The target was a bacterial DNA-binding transcriptional regulator of the MarR family.

Target sequence: MAARNIRLANEAWEALSRAQALLAHELTEADIWGDLLPLEYGVLHALSNAPHGLRISELRDDALLITQPGMSRLVIRLEARGLVERGDDPDDARASRIRLTPDGLAAQQRVGAAVARHVAETMNRALDPGDLAVLRDLSSGLLASARNERAAARAAQARGRTRKPAAQKKTHVPDEDADHVEKGNTP

Starting nanobody (VHH), numbered sequentially along the chain: QVQLQESGGGLVQPGGSLRLSCAASGFTFRYYAMSWVRQAPGEGREWVSGIIAGDDITDYADSVKGRFTIARDNVKNTLYLLMDSLKSDDTAVYYCAKLLILPGMIIISFVDSWGQGTQVTVSS

The predicted pose of the binder on its target:
């Protein structure tokens, strides 16, 4: 990035962050969740995009700040409610895949329709279709850039791990919430 | 509108116990992930524990595992931190934090709102 206006970049970041936080709060408080918690809907939504199911690790790939044990317990709760089920992974007998049951799909579709209407109402309140298209394209660009940086970091880490360091000092478990609180004002 | 009020701090001896409470209002408490974060004098804020969904999906920093228990009461809209076997290193202001949820994605983002904090002091 050129040494351009640092102030403008920070203003754009702050506006995006505050808007996202307030709109996410409005959606969360909407009377649309029924018997689901908003985070539970998130899991059902991810599975609705994967008709063959997902491993717990794959659910975690798109999840932020949810540990492997946390995701596993969330899946167990949804399974106990009959919304998801475990099946064998046909490509890896050591793994299982999580998929929606018919009841889980019905719940996802019902709440998903309400989510879509709420999002449309709140976004159209402030932005016309031309503005929405620009926002989508700009936001997609930011997302692609962040994903490229993450992929590059994982590739560099994998190459580093194939070198055999002599003795590695065990590091502490990352402090996920504190890192987000201290480092970024991302909504 | 959103209010988080911590209480239950105080002065205790090493090995003692405290229960912190955080009364929440202005939002649908059960929908949000909640956490405890602490700040010792002259230090940055340190995540202590979180509860991400319902009343039973919890996690802890290694420094407090086995000694601290996070709990929530979704009827009373109250978050708790039960602290046992307290050490001088636990001396800090403890904050209740409401986390941002991004519905439609499996994302718990960063702290959305904070309480005022409650002081815990562990000294002999």
């Amino acid at each position: 990035m050129a040494a351009r206006n640092i102030r403008l970049a920070n203003e754009a970041w702050e506006a995006l962050s505050r808007a996202q936080a307030l709109l996410a709060h409005e959606l969360t408080e909407a009377d649309i969740w029924g018997d689901l918690l908003p985070l539970e809907y998130g899991v059902l939504h991810a599975l609705s995009n994967a008709p063959h199911g997902l491993r717990i690790s794959e659910l975690r790939d798109d999840a932020l700040l949810i540990t492997q044990p946390g995701m596993s317990r969330l899946v167990i709760r949804l399974e106990a409610r009959g919304l998801v089920e475990r099946g064998d992974d046909p490509d890896d007998a050591r793994a299982s895949r999580i998929r929606l049951t018919p009841d889980g799909l019905a719940a996802q579709q019902r709440v998903g329709a309400a989510v879509a209407r709420h999002v449309a109402e709140t976004m159209n309140r402030a932005l016309d279709p031309g503005d929405l298209a620009v926002l989508r394209d700009l936001s997609s660009g930011l997302l692609a850039s962040a994903r490229n940086e993450r992929a590059a970091a994982r590739a560099a880490q994998a190459r580093g791990r194939t070198r055999k360091p002599a003795a590695q000092k065990k590091t502490h478990v990352p402090d996920e919430d504190a890192d987000h609180v201290e480092k970024g004002n991302t909504p | 509108q959103v209010q988080l009020q911590e209480s239950g701090g105080g002065l205790v001896q090493p090995g003692g116990s405290l229960r912190l409470s955080c009364a929440a209002s202005g939002f649908t408490f059960r929908y949000y992930a909640m956490s405890w974060v602490r700040q010792a004098p002259g230090e940055g804020r340190e995540w202590v524990s979180g509860i991400i969904a319902g009343d039973d999906i919890t996690d802890y920093a290694d420094s407090v595992k086995g000694r601290f228990t996070i709990a929530r009461d979704n009827v009373k809209n109250t978050l708790y931190l039960l602290m046992d076997s307290l050490k001088s290193d636990d001396t800090a202001v403890y904050y209740c934090a409401k986390l941002l949820i991004l519905p439609g994605m499996i994302i718990i983002s960063f702290v959305d709102s904070w309480g005022q904090g409650t002081q815990v002091t562990v000294s002999s």

All structures and effects were computed rather than measured, each effect reflecting how well a predicted interface scored.

The first step changed binder Ile57 to Asp, in CDR2, and scored below the starting design, which stayed the parent. Isoleucine had rested against target Gly70, Arg73 and Leu74. Aspartate formed a salt bridge with Arg73 but let go of Leu74, and the pose shifted. The ion pair apparently did not make up for the nonpolar packing lost on this helix.

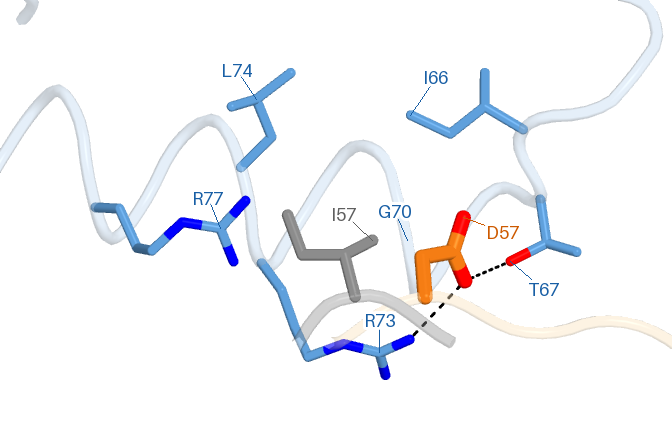
Ile57 to Asp, with the old side chain in gray, the new one in orange, and target residues including Gly70, Arg73 and Leu74 in blue. These views use one predicted model apiece and draw its polar contacts as dashes; a bond that most other predictions lack is treated as absent in the text.

With Tyr31 to Met, in CDR1, the binder was predicted to bind more tightly and became the new parent. Methionine kept the tyrosine's contacts with target Trp33, Leu37 and Pro38 while giving up target Thr28. The binder settled differently: its Trp47 and Asp59 reached target Thr67 and its Ile101 met target Pro38, although its Ile57 and Pro103 lost some packing. A slimmer, flexible side chain may have allowed this adjustment while still covering the hydrophobic patch.

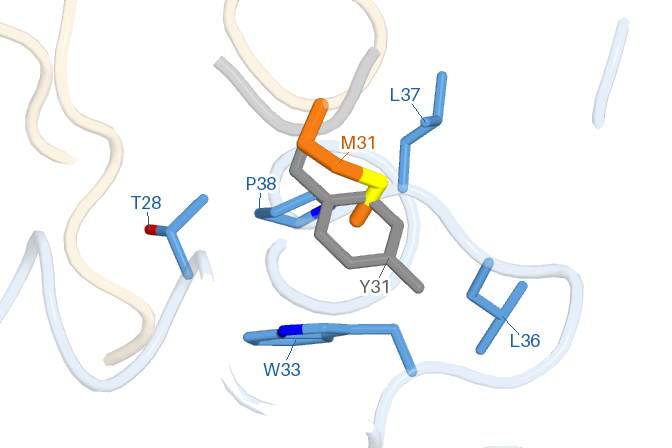
Tyr31 to Met, beside target Thr28, Trp33, Leu37 and Pro38.

Asp56 to Glu, in CDR2, scored below the Met31 parent. Aspartate had formed a salt bridge with target Arg77, which glutamate only grazed. Since the charge was unchanged, the extra methylene probably put the carboxylate out of position.

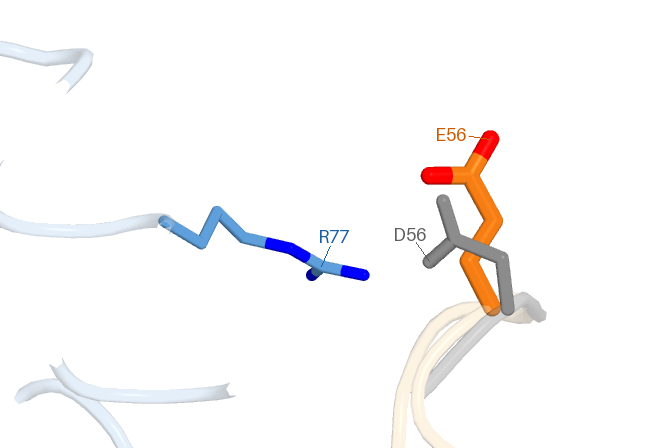
Asp56 to Glu, beside target Arg77.

The next step, Ser109 to Ile in CDR3, scored about level with the parent and was not kept. Serine had only brushed target Leu64 and Leu65, whereas isoleucine lay against Leu65 and Ile66. A nonpolar residue seemed compatible with this greasy loop, but the added packing brought no clear benefit.

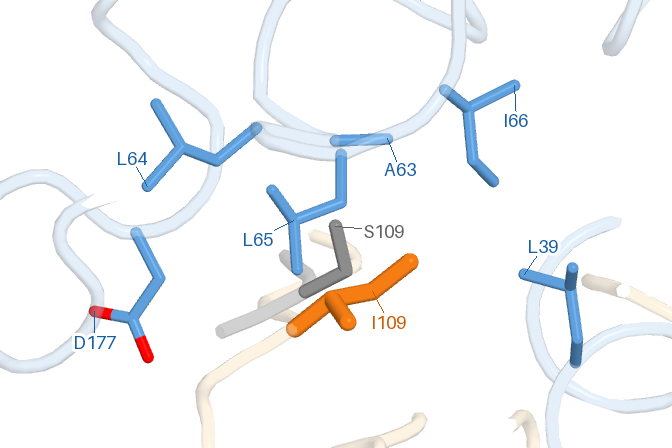
Ser109 to Ile, near target Leu64, Leu65 and Ile66.

At the same position, Ser109 to Asp was predicted to bind far more weakly. Aspartate hydrogen-bonded to the backbone of target Leu64, Leu65 and Ile66, and binder Ile107 gained a backbone hydrogen bond with target Ala63, while binder Trp47 left target Thr67. Those contacts alone did not explain so large a drop. One possibility was the cost of stripping water from a carboxylate among hydrophobic residues.

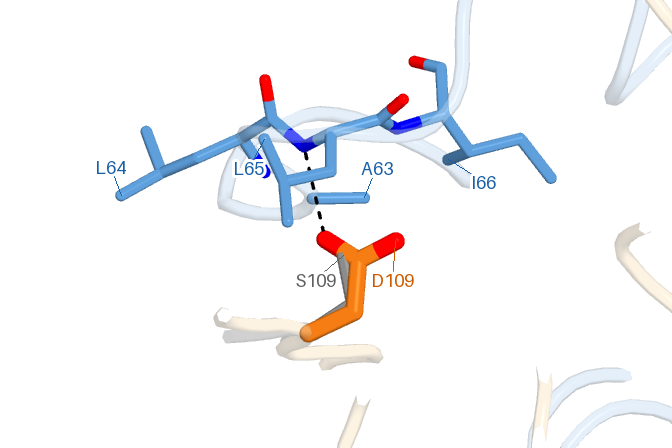
Ser109 to Asp, along target Ala63, Leu64, Leu65 and Ile66.

Changing Ile107 to Leu, in CDR3, gave a design that scored below the parent. Isoleucine had fitted against target Leu39, Gly42 and Val43, and leucine retained only Leu39. Binder Met31 also lost target Leu37. The two side chains are equal in size and similarly hydrophobic, so shape probably mattered here.

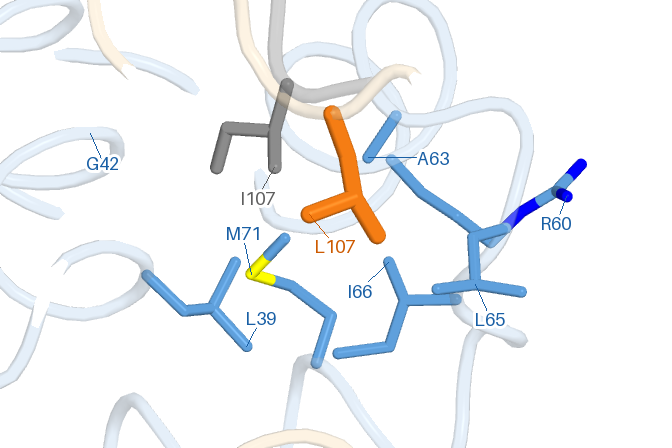
Ile107 to Leu, among target Leu39, Gly42, Ala63 and Ile66.

Back in CDR2, Ile57 to Ser scored far below the parent. Isoleucine had lain along target Arg73 and Arg77, but the serine variant could not be placed reliably on the target, leaving its contacts unknown. Together with the earlier aspartate, this suggested a need for nonpolar bulk, perhaps to cover the arginines' aliphatic stems.

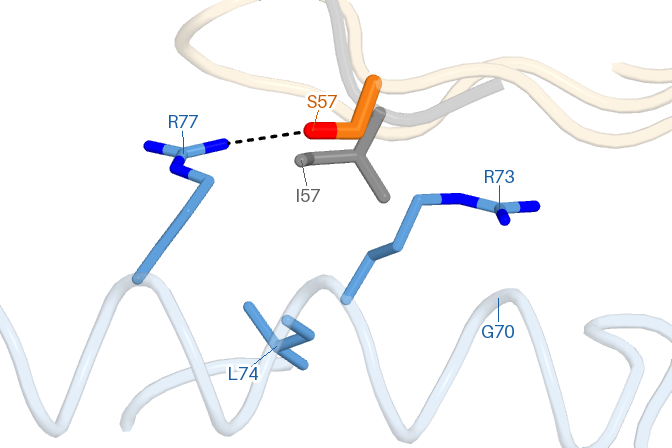
Ile57 to Ser, with target Gly70, Arg73, Leu74 and Arg77.

The design carrying Ser109 to Arg was predicted to bind more weakly. Like serine, arginine hardly engaged target Leu65. The binder moved, gaining packing through its Ile106 and Ile108 but losing the links from its Trp47 and Asp59 to target Thr67 and from its Met31 to target Leu37. Charge of either sign thus appeared less suitable at position 109 than neutral serine or isoleucine.

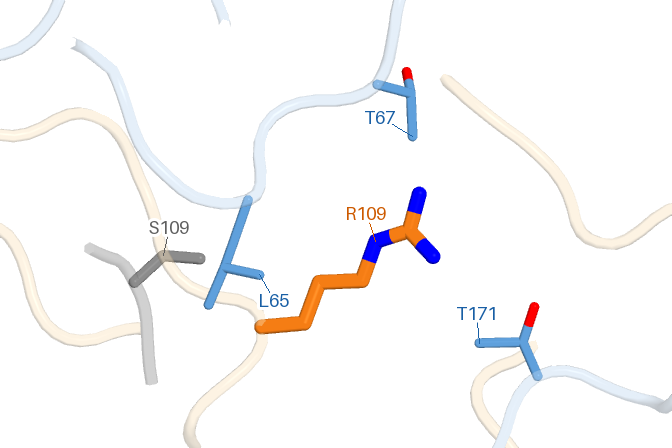
Ser109 to Arg, with the old binder laid onto the new pose near target Leu65, Thr67 and Thr171.

Gly54 to Lys, in CDR2, scored below the parent. Glycine had sat at the fringe of target Leu37 and Arg77. Lysine made only glancing contact with Leu37, and binder Trp47 came away from target Thr67. A positive charge near Arg77, or the loss of glycine's backbone freedom, could have been responsible.

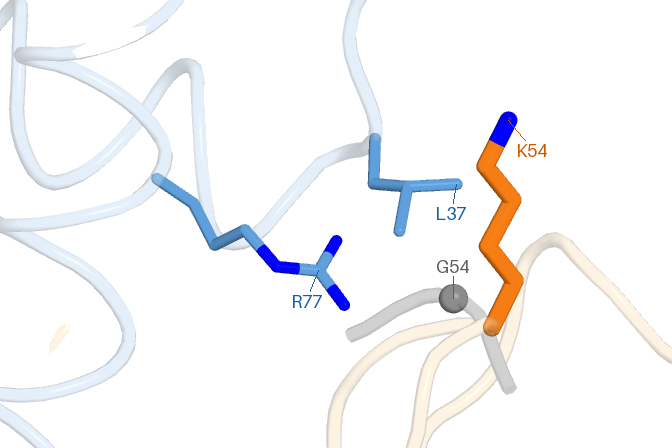
Gly54 to Lys, near target Leu37 and Arg77.

After the edit Asp56 to Asn, the binder was expected to bind more weakly. Asparagine still reached target Arg77, but through a hydrogen bond in place of the salt bridge. Read alongside glutamate, this implied that both the charge and the short reach of aspartate counted.

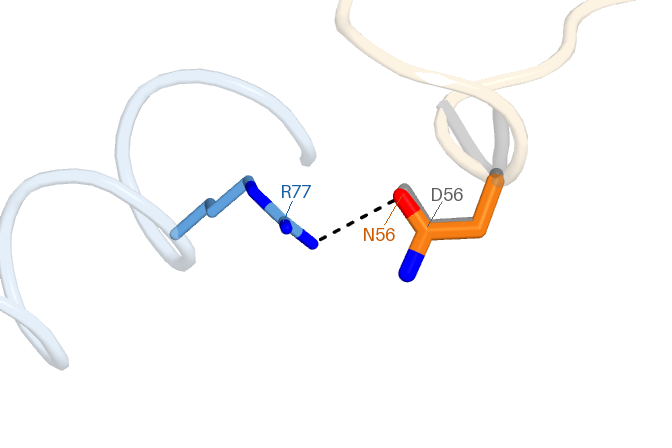
Asp56 to Asn, beside target Arg77.

Leu100 to Ser, in CDR3, left the score essentially unchanged and was not carried forward. Leucine had covered target Ala21 and Ala24, while serine merely skimmed Ala24. Binder Lys98 lost its hydrogen bond to target His25 and binder Ile107 left target Leu39, but binder Glu46 met target Lys170. The leucine's packing therefore seemed dispensable.

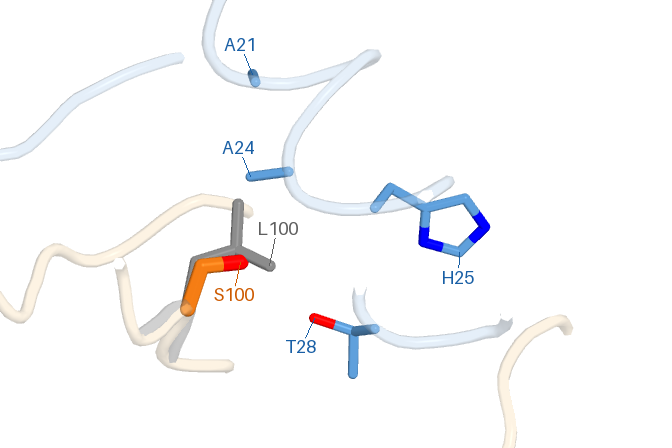
Leu100 to Ser, facing target Ala21, Ala24, His25 and Thr28.

The step from Ala53 to Asp, in CDR2, scored below the parent. The alanine's backbone had hydrogen-bonded to target Arg77. Aspartate instead formed a salt bridge with Arg77 and touched target Leu37, but it also came close to target Glu40. Repulsion between the acids may have outweighed the new bridge. The pose also shifted, and binder Asp59 lost its hydrogen bond to the backbone of target Thr67.

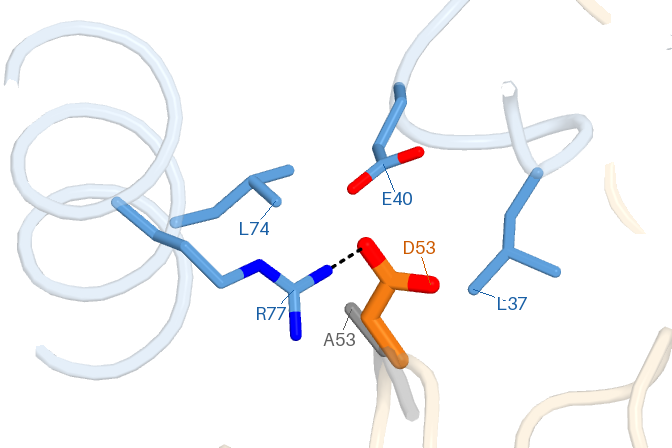
Ala53 to Asp, among target Leu37, Glu40, Leu74 and Arg77.

In CDR3, Gly104 to Lys was predicted to bind more weakly. Glycine had lain lightly over target Gly42, His45 and Ala46, whereas lysine reached target Val115 in an altered pose. Binder Pro103 and Ile106 gained contacts, but binder Met31, Trp47 and Ile107 lost some. There may have been too little room for a long side chain in the parent's arrangement.

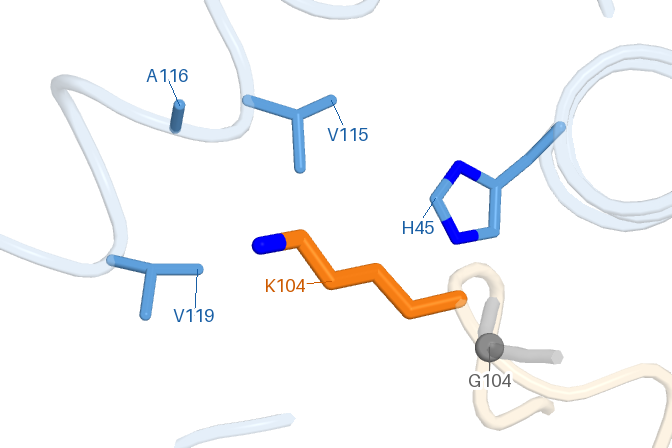
Gly104 to Lys, near target His45, Val115, Ala116 and Val119.

Ile107 to Val scored below the parent. The shorter side chain held on to target Leu39 but exchanged Gly42 and Val43 for Ala63, and the binder shifted, parting its Trp47 from target Thr67. Neither valine's branching nor leucine's size seemed sufficient alone to reproduce the fit of isoleucine.

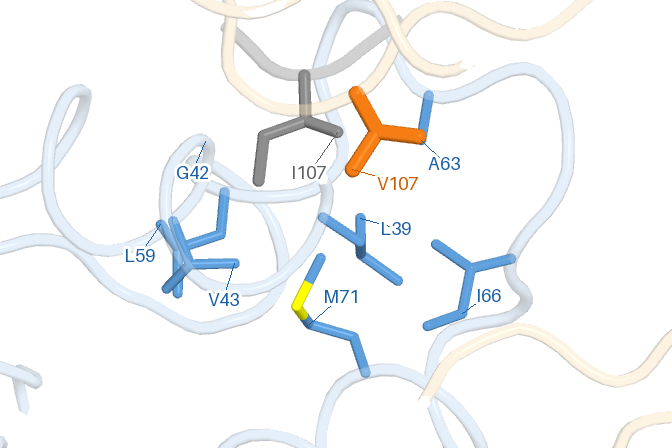
Ile107 to Val, among target Leu39, Gly42, Val43 and Ala63.

With Leu100 to Thr, the design was predicted to bind more weakly. Threonine gave up leucine's packing on target Ala21 and scarcely reached Ala24. Binder Lys98 lost its hydrogen bond to target His25, as it had with serine, so the local contacts did not explain why the two edits differed. The further losses, binder Met31 from target Leu37 and binder Asp59 from the backbone of target Thr67, may have contributed.

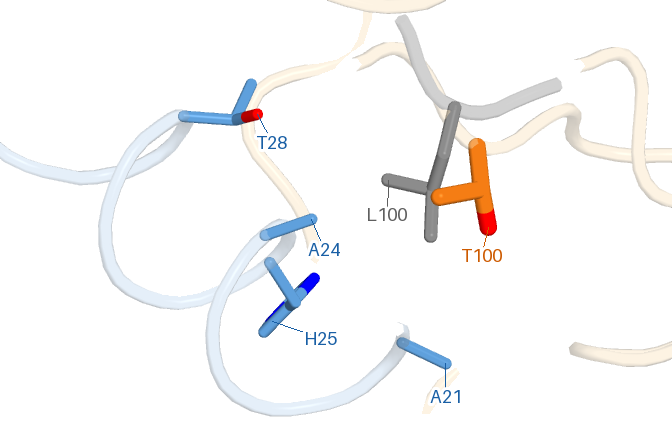
Leu100 to Thr, facing target Ala21, Ala24, His25 and Thr28.

Ile108 to Arg, in CDR3, scored above the parent and joined Met31 in the new parent. Neither side chain held a consistent contact with the target in this background, so contacts did not account for the gain. Longer-range attraction to target Asp61, or the removal of an exposed hydrophobic group, was plausible but unproven.

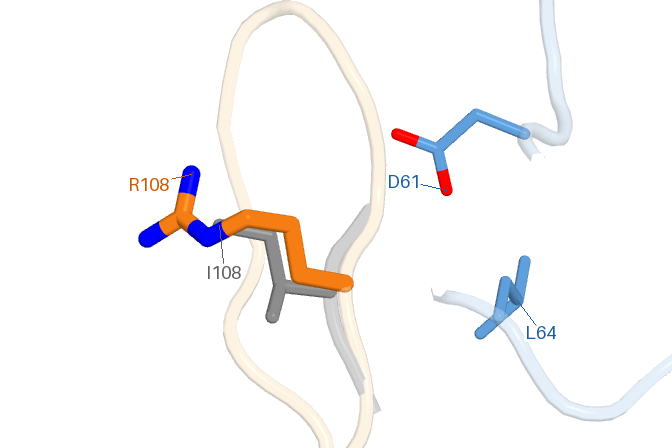
Ile108 to Arg, near target Asp61 and Leu64.

On that parent, Ile52 to Arg in CDR2 was predicted to bind far more weakly. Isoleucine had nestled among target Leu39, Ile66 and Gly70. Arginine kept the first two, but the pose moved: binder Trp47 lost target Leu65 and Thr67, and binder Arg45 lost a backbone hydrogen bond to target His172. A long, charged side chain probably could not fit this nonpolar site without displacing the neighboring framework.

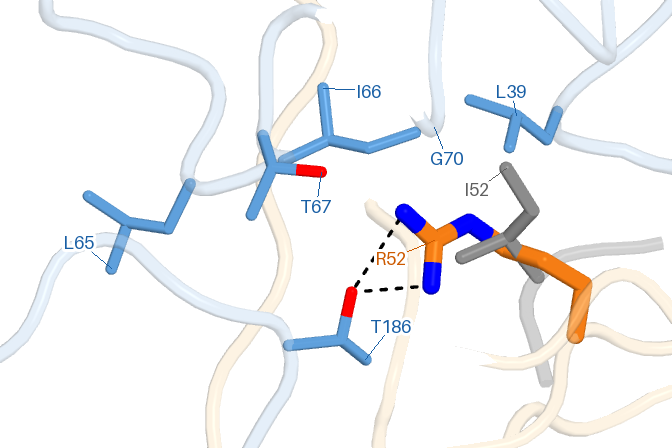
Ile52 to Arg, among target Leu39, Leu65, Ile66, Thr67 and Gly70.

Pro103 to Tyr, in CDR3, scored on a par with the parent and was not kept. Proline had touched target Tyr41, and tyrosine added target Leu27, His45 and Val115. Elsewhere, binder Ile57 gained target Leu74 while binder Ile101 lost target Pro38. The ring was accommodated, but its wider footprint gave no net advantage.

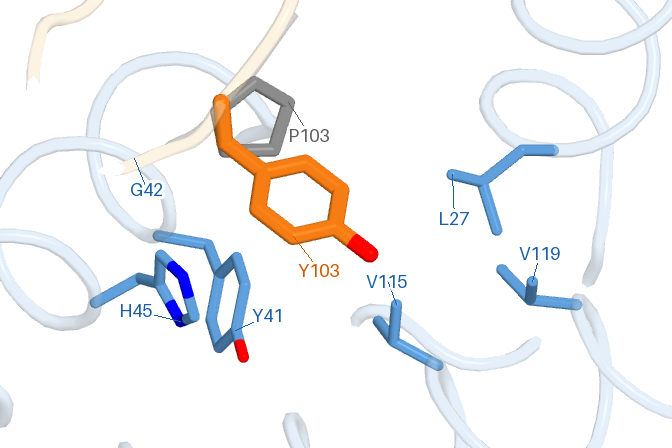
Pro103 to Tyr, among target Leu27, Tyr41, His45 and Val115.

The best design overall carried Tyr31 to Met and Ile108 to Arg. It scored far above the start, and its interface was predicted with confidence.

Final sequence: QVQLQESGGGLVQPGGSLRLSCAASGFTFRMYAMSWVRQAPGEGREWVSGIIAGDDITDYADSVKGRFTIARDNVKNTLYLLMDSLKSDDTAVYYCAKLLILPGMIIRSFVDSWGQGTQVTVSS

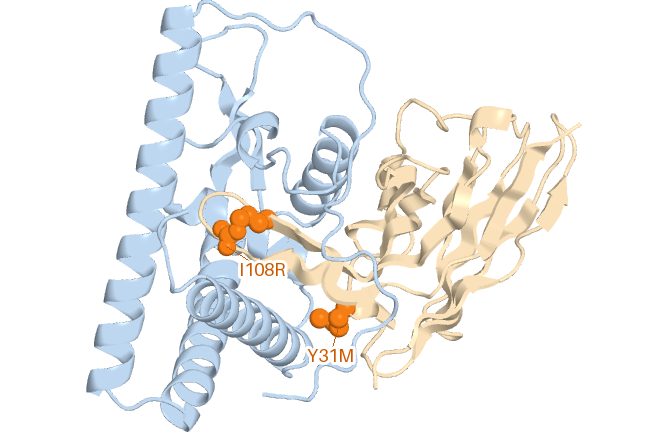
The final complex, with the target in pale blue, the binder in pale orange, and binder Met31 and Arg108 as orange spheres.

The predictions favored a binder that met this target's hydrophobic patches with well-fitted nonpolar side chains: Met31 on target Trp33, Leu37 and Pro38, Ile52 on target Leu39, Ile66 and Gly70, and Ile107 on target Leu39, Gly42 and Val43. Target Arg73 and Arg77 were best served by packing from binder Ile57 together with salt bridges from binder Asp59 and Asp56, respectively. The contacts of binder Trp47 and Asp59 with target Thr67 appeared worth preserving, since many lower-scoring designs lost at least one, although neither residue was edited directly. Arginine was preferred to isoleucine at binder position 108, for unclear reasons.

The predictions disfavored the charges tried at binder positions 52, 53, 54, 104 and 109, small polar residues at 57, and even close substitutes for Asp56 or Ile107. Binder position 100 tolerated serine but not threonine, and extra packing at 103 or 109 was accepted without being rewarded.